The starting design was a nanobody directed at alanine–glyoxylate transaminase from Teladorsagia circumcincta. Every structure and binding outcome here was computed, and nothing was measured.

Target: MSDSREGLQYLFKTKSNYTFAVSGTGHAGMECALVNLLERGDVFLVVEIGIWGKRAADLGSRMGATVHTVTAPHGQAVEKEAIEEALAKYKPAVLFVCHGESSTGVQQPLDGLGEACARHGTLLLVDTVASIGGAEFRMDEWGVDCVYAATQKVLNAPPGLAPISFSDKAV

Starting nanobody: QVQLVETGGGLVQPGGSLRLSCTASGFTSSNYLMTWYRQAPGKQRELVAVILYSLGYANYTDSVRGRFTISRDNTKNMVYLQMNSLKPEDTAVYYCNVLGSSSWGQGTQVTVSS

Predicted starting complex, target first:
Amino acid sequence: MSDSREGLQYLFKTKSNYTFAVSGTGHAGMECALVNLLERGDVFLVVEIGIWGKRAADLGSRMGATVHTVTAPHGQAVEKEAIEEALAKYKPAVLFVCHGESSTGVQQPLDGLGEACARHGTLLLVDTVASIGGAEFRMDEWGVDCVYAATQKVLNAPPGLAPISFSDKAV
Amino acid sequence: QVQLVETGGGLVQPGGSLRLSCTASGFTSSNYLMTWYRQAPGKQRELVAVILYSLGYANYTDSVRGRFTISRDNTKNMVYLQMNSLKPEDTAVYYCNVLGSSSWGQGTQVTVSS
């Protein structure tokens, strides 16, 4: 397991010791992230640019979180300013962002979001299922508190696993 | 809501061992990260160990690695912390929790002194 953990740490560009894999698809990764980051009554903010955001919002609602979304016109990323306005307004425990939305082909820029979340006391959760290995991702440098992927997108990993990592702040 | 109760603390001499138990209820997923934290007097609570409940993968803070073992029993909804080679600096109240939970139990006191 230690060699596999080091590979996942390299993939996500993190030194976090809280790097694991769960059995299942990217949905299992999403579930693992949300059950460990959200409690009933928490505010959950979702940057909703496609079906993965809709699924995260639905799962958060079923867990008893108060869910808010930030959207943009179809095929467009949400502007950082709109995200920061929502962070200030709703003061969420967790912000969800899908880095690459396979249903629309949209890549959501993440620059500055880690800093914005830190200013508001919010944990930044990023879905990288469609983007990891193809787009740059740097968990520690970008201030991401939880990230997950799926092994069908990760070379040299056993199939049927969803890698996931949690920052020290998230633990 | 997951509810967690810690037991098994006590007074031991340096080099001794204790096994802490955490009784859990209210699980809605097998993918919880179950944790042991500790808090010494005048210090902040610190993570000691974590286990992915579903698959049993574990990790530890450096100061306890090789001495402490976190484990679980899925059939009994139990999480354990086996503490060996105890040192005075391990003296603390130990808490079991789910990662990210803001609800803390009373904990169980571990005191290591000669």

Numbering is sequential along each chain, not an antibody scheme. CDR1 lay along a target helix, with binder S29 and N31 hydrogen bonding to target E31, and binder Y32 against target V35. Binder L33, L47, V50, L52, L55 and L99 covered a largely hydrophobic surface formed by target Y18, F20, V22, F166 and V171. The backbones of binder N31 and L33 bonded to target N36, while in CDR3 binder S102 bonded to target E39.

## Trial 1: L99F/S102Y

L99F/S102Y ranked far lower than the start. In CDR3, L99 had rested against target N36, F166 and V171, and S102 had hydrogen bonded to target E39. The variant could not be placed reliably, so crowding by the two aromatic rings is only a guess.

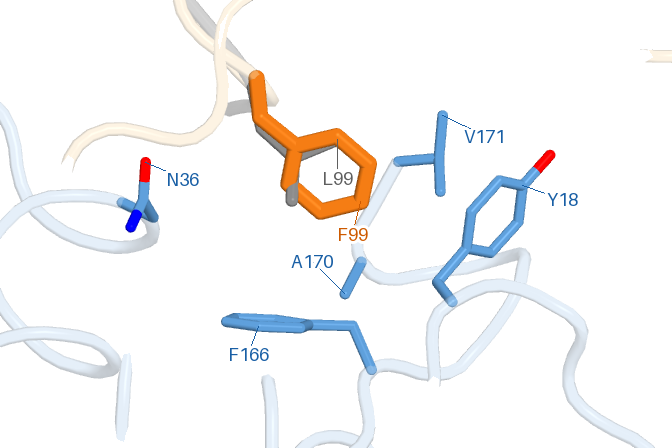
L99F near target N36, F166 and V171, with the old side chain gray, the new one orange and target residues blue. Throughout, dashed lines are the polar contacts of just the one model drawn; the text counts only contacts that most of the models share.

## Trial 2: Y57M/L99F

Y57M/L99F was predicted to be deleterious. In CDR2, M57 kept the tyrosine's contact with target M1 and added F20 and A21. F99 still met target F166 and V171 but traded N36 for A170, and binder S29 lost touch with target V35. The larger ring may have shifted the fit, although neither mutation was tested alone.

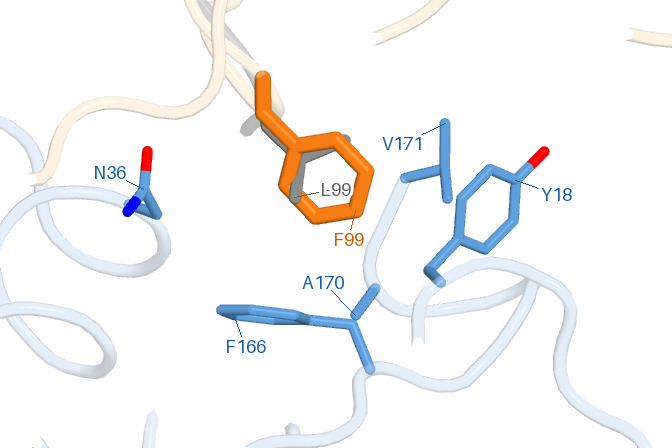
L99F among target Y18, N36, F166, A170 and V171.

## Trial 3: S29P/S102T

Predicted affinity fell sharply with S29P/S102T, and no dependable pose emerged. The serines had hydrogen bonded to target E31 and E39, respectively. Threonine retains a hydroxyl, whereas proline removes it and constrains the backbone, making S29P the likelier culprit.

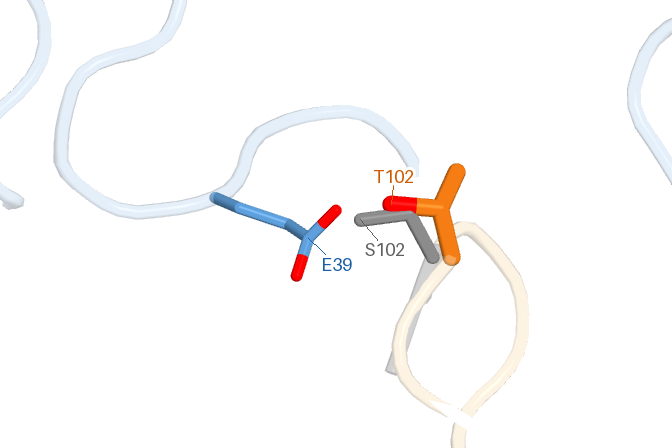
S102T beside target E39, overlaid on the earlier design's pose.

## Trial 4: L33Y/S101Y

L33Y/S101Y was computed to be unfavorable. Y33 preserved the leucine's contacts and added target C32, while Y101 reached target L38 and E39, where serine had only grazed E39. Binder V98 and S103 also gained contacts, but binder L55 left target V22 and binder L99 left target N36. The added bulk perhaps disturbed the existing fit.

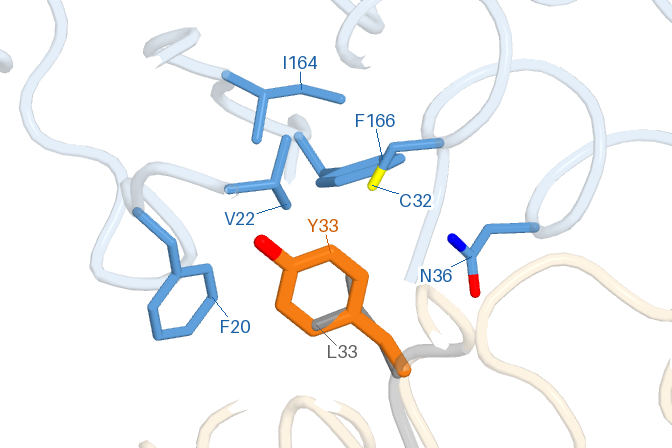
L33Y among target F20, C32, N36 and F166.

## Trial 5: G100L

G100L reduced predicted binding. This CDR3 glycine had only brushed target N36 and E39, and leucine settled against target L37 instead. A new hydrophobic contact does not explain a loss, though a bulky, branched side chain may suit this part of the loop poorly.

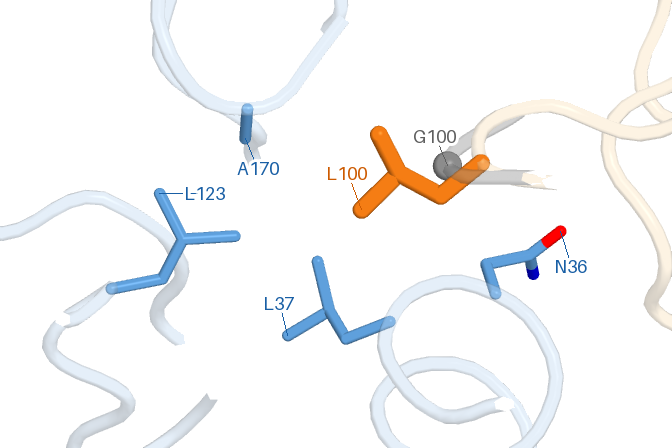
G100L near target N36, L37 and A170.

## Trial 6: L52K/Y57W

The CDR2 pair L52K/Y57W ranked much lower. L52 had lain against target V22 and Y57 against target M1, but the variant's position was too uncertain to read. A charged lysine on a hydrophobic surface is plausibly costly, and the larger tryptophan may also have contributed.

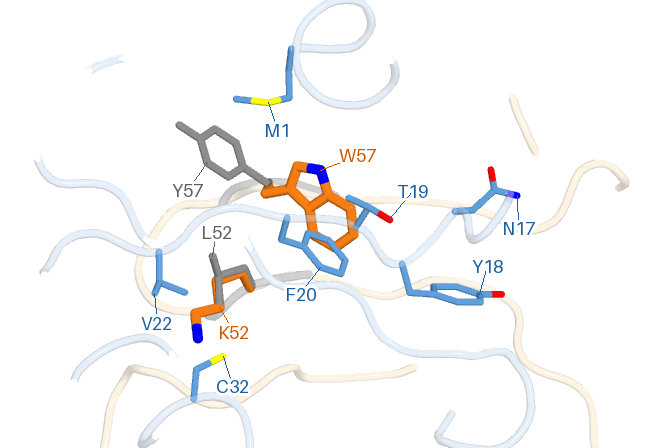
L52K/Y57W near target M1, F20 and V22, overlaid on the earlier design's pose.

## Trial 7: S29F

S29F alone was predicted to be strongly deleterious, leaving no trustworthy binding mode. Serine had bonded to target E31 and touched V35. Phenylalanine cannot make that side-chain bond and needs far more room, so a small polar residue appears to suit this site.

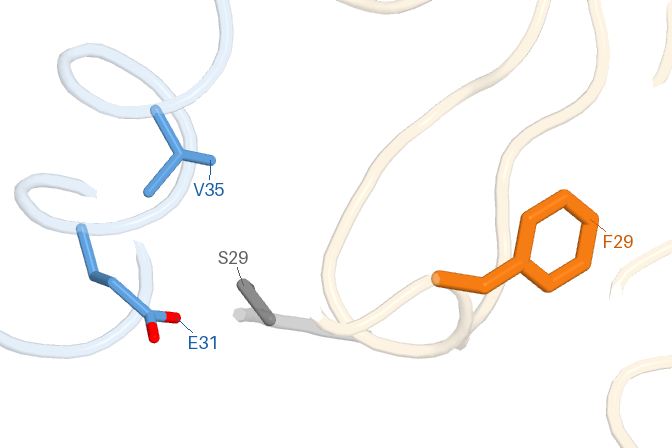
S29F beside target E31 and V35, overlaid on the earlier design's pose.

## Trial 8: Y57L/L99W

With Y57L/L99W, predicted affinity dropped steeply and the complex could not be modelled with confidence. The mutations replaced the tyrosine next to target M1 and the leucine against target N36, F166 and V171. Every variant with an aromatic at binder position 99 ranked lower, suggesting limited room, though each carried a second mutation.

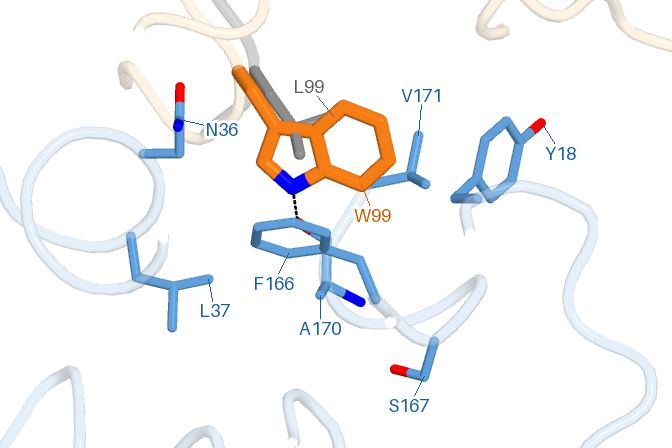
L99W among target Y18, N36, F166, A170 and V171.

## Trial 9: L55T/N59Q

L55T/N59Q improved predicted binding and became the current lead. In CDR2, T55 gave up the leucine's contact with target V22 and only skimmed A21. N59 had hydrogen bonded to the backbone of target N17, whereas the longer Q59 lost that bond but lay across target R5, N17 and Y18. This broader contact may account for the gain, but T55 could share the credit.

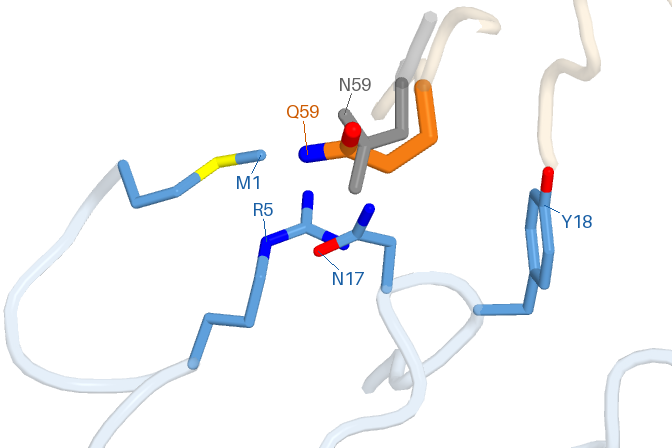
N59Q near target R5, N17 and Y18.

## Trial 10: Q59N/S102D

Q59N/S102D ranked lower than the current lead. N59 recovered its bond to target N17 but gave up target R5 and Y18. D102 kept the backbone bond to target E39, yet replaced the serine's side-chain bond with a negative charge beside that glutamate. Repulsion and the shorter reach at 59 could both have mattered.

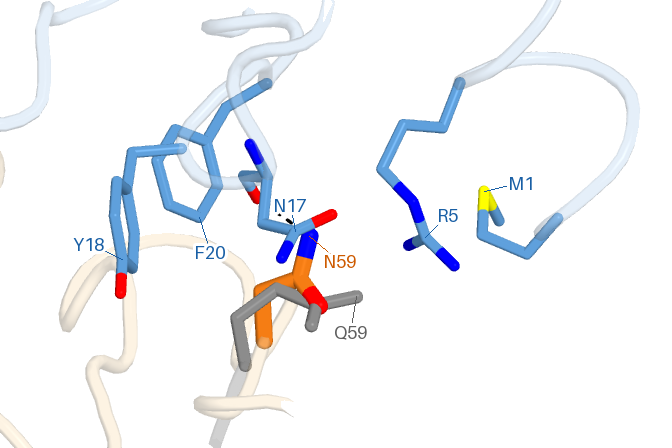
Q59N near target R5, N17 and Y18.

## Trial 11: Y32D

Y32D was computed to be highly unfavorable, and the nanobody found no convincing placement. The CDR1 tyrosine had leaned on target V35. Aspartate is short and charged, so it probably could not cover that hydrophobic side chain.

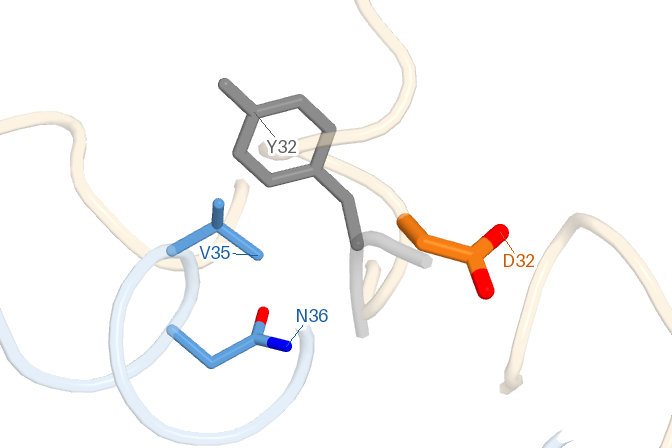
Y32D beside target V35 and N36, overlaid on the earlier design's pose.

## Trial 12: Y57E

Predicted affinity rose with Y57E, which joined L55T/N59Q in the current lead. By this stage the tyrosine made only a glancing contact with target F20. Glutamate lay against F20 and hydrogen bonded to the backbone of target A21, while binder G100 gained a backbone-to-backbone bond with target N36. A flexible side chain with a hydrogen-bond acceptor at its tip seems well matched to this target strand.

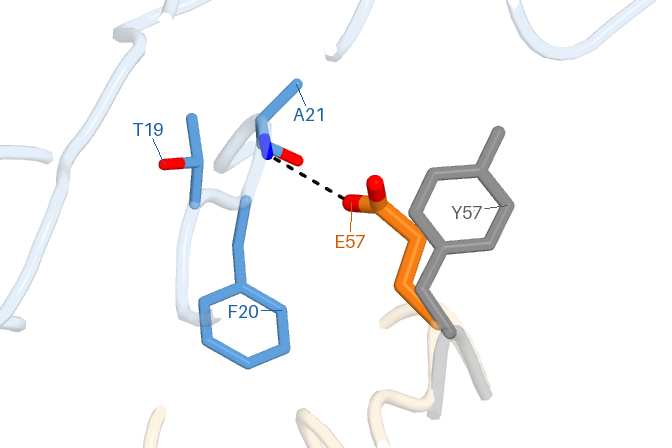
Y57E beside target T19, F20 and A21.

## Trial 13: G100S/S101M

G100S/S101M was predicted to be beneficial, and both mutations were carried forward. S100 kept the glycine's backbone bond with target N36, added a hydrogen bond to the backbone of target V35, and nestled against N36 and L37. M101, like the serine before it, hardly reached target E39. The contacts point to S100, whose small hydroxyl group suits a backbone partner, but it was not tested alone.

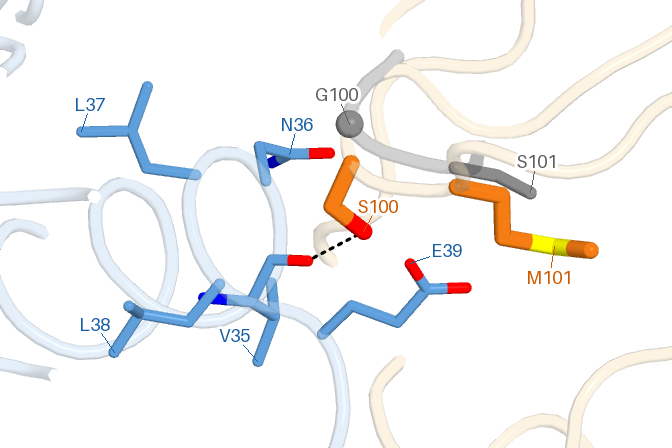
G100S/S101M alongside target V35, N36, L37 and E39.

## Trial 14: N31L/Y32K

Predicted binding was reduced by N31L/Y32K. L31 still touched target C32 and kept its backbone bond to target N36, but could not make the asparagine's side-chain bond to target E31. K32 exchanged the tyrosine's packing against target V35 for a bond to its backbone.

Elsewhere, binder S100 lost its hold on target V35 and N36, and binder R65 came near the like-charged target R5. New bonds from binder Q59 and D62 to target T19 and N17, respectively, apparently did not compensate.

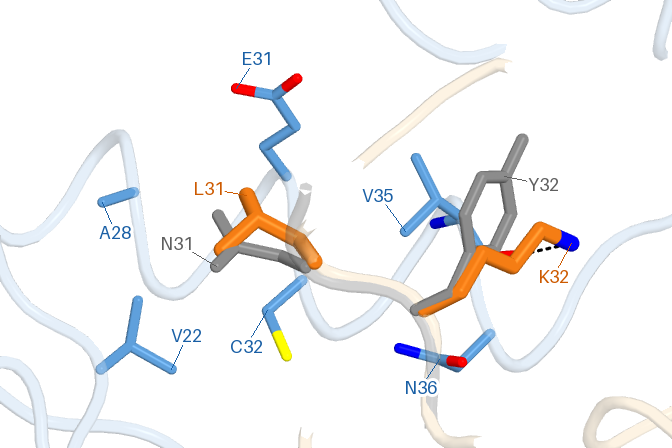
N31L/Y32K facing target E31, C32, V35 and N36.

## Trial 15: S100L/S102T

S100L/S102T ranked far below the current lead. L100 touched target L37 and A170 but lost the serine's bonds to target V35 and N36. T102 retained its hydrogen bonds to target E39, and both it and binder M101 made closer contact with that residue. Leucine is the likelier cause, since it was also unfavorable alone in trial 5.

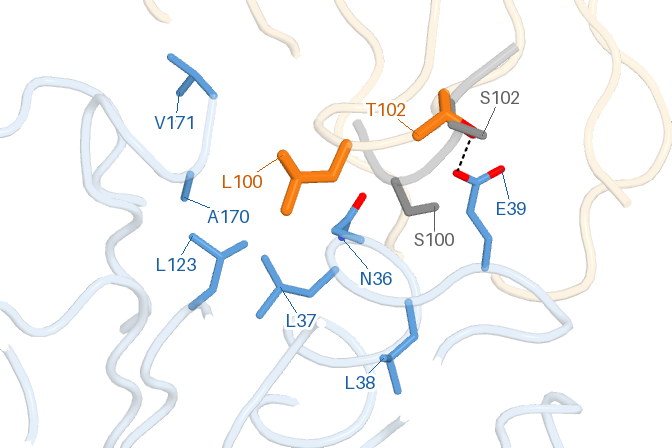
S100L/S102T near target N36, L37, E39 and A170.

## The final design and what the target wants

The best design came from trial 13. It carried L55T/Y57E/N59Q/G100S/S101M, had a confidently predicted interface and ranked far higher than the start.

Final nanobody: QVQLVETGGGLVQPGGSLRLSCTASGFTSSNYLMTWYRQAPGKQRELVAVILYSTGEAQYTDSVRGRFTISRDNTKNMVYLQMNSLKPEDTAVYYCNVLSMSSWGQGTQVTVSS

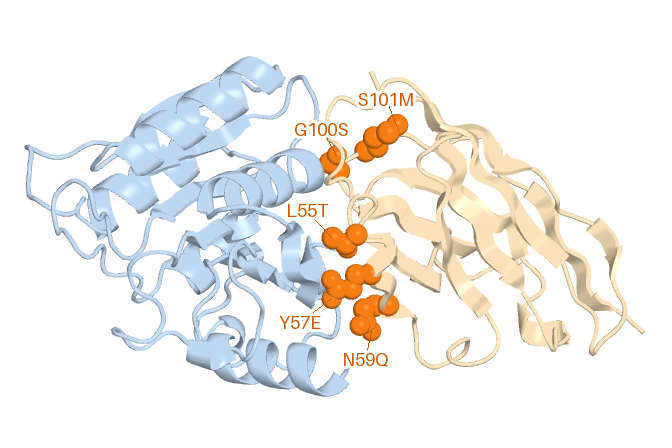
The final complex, with the target pale blue, the binder pale orange and side chains that differ from the start as orange spheres.

The predictions favor medium-sized aliphatic residues over the target's hydrophobic surface. Binder L33, L47, V50, L52 and L99 covered target Y18, F20, V22, F166 and V171, although L47 and V50 were never varied. Binder Y32 supplied an aromatic cover for target V35.

Around that core, the predictions favor polar side chains of the appropriate length. Small neutral donors at binder 29, 31 and 102 served target E31 and E39, and serine at binder 100 fitted the backbone around target V35 and N36. In CDR2, glutamate at 57 reached the backbone of target A21, and glutamine at 59 lay along target N17 and Y18.

The predictions argue most directly against phenylalanine at binder 29, aspartate at 32 and leucine at 100. With less certainty, because the mutations came in pairs, they also disfavor proline at 29, leucine at 31, lysine at 32 or 52, aromatics at 33 or 99, and an acidic residue at 102 facing target E39.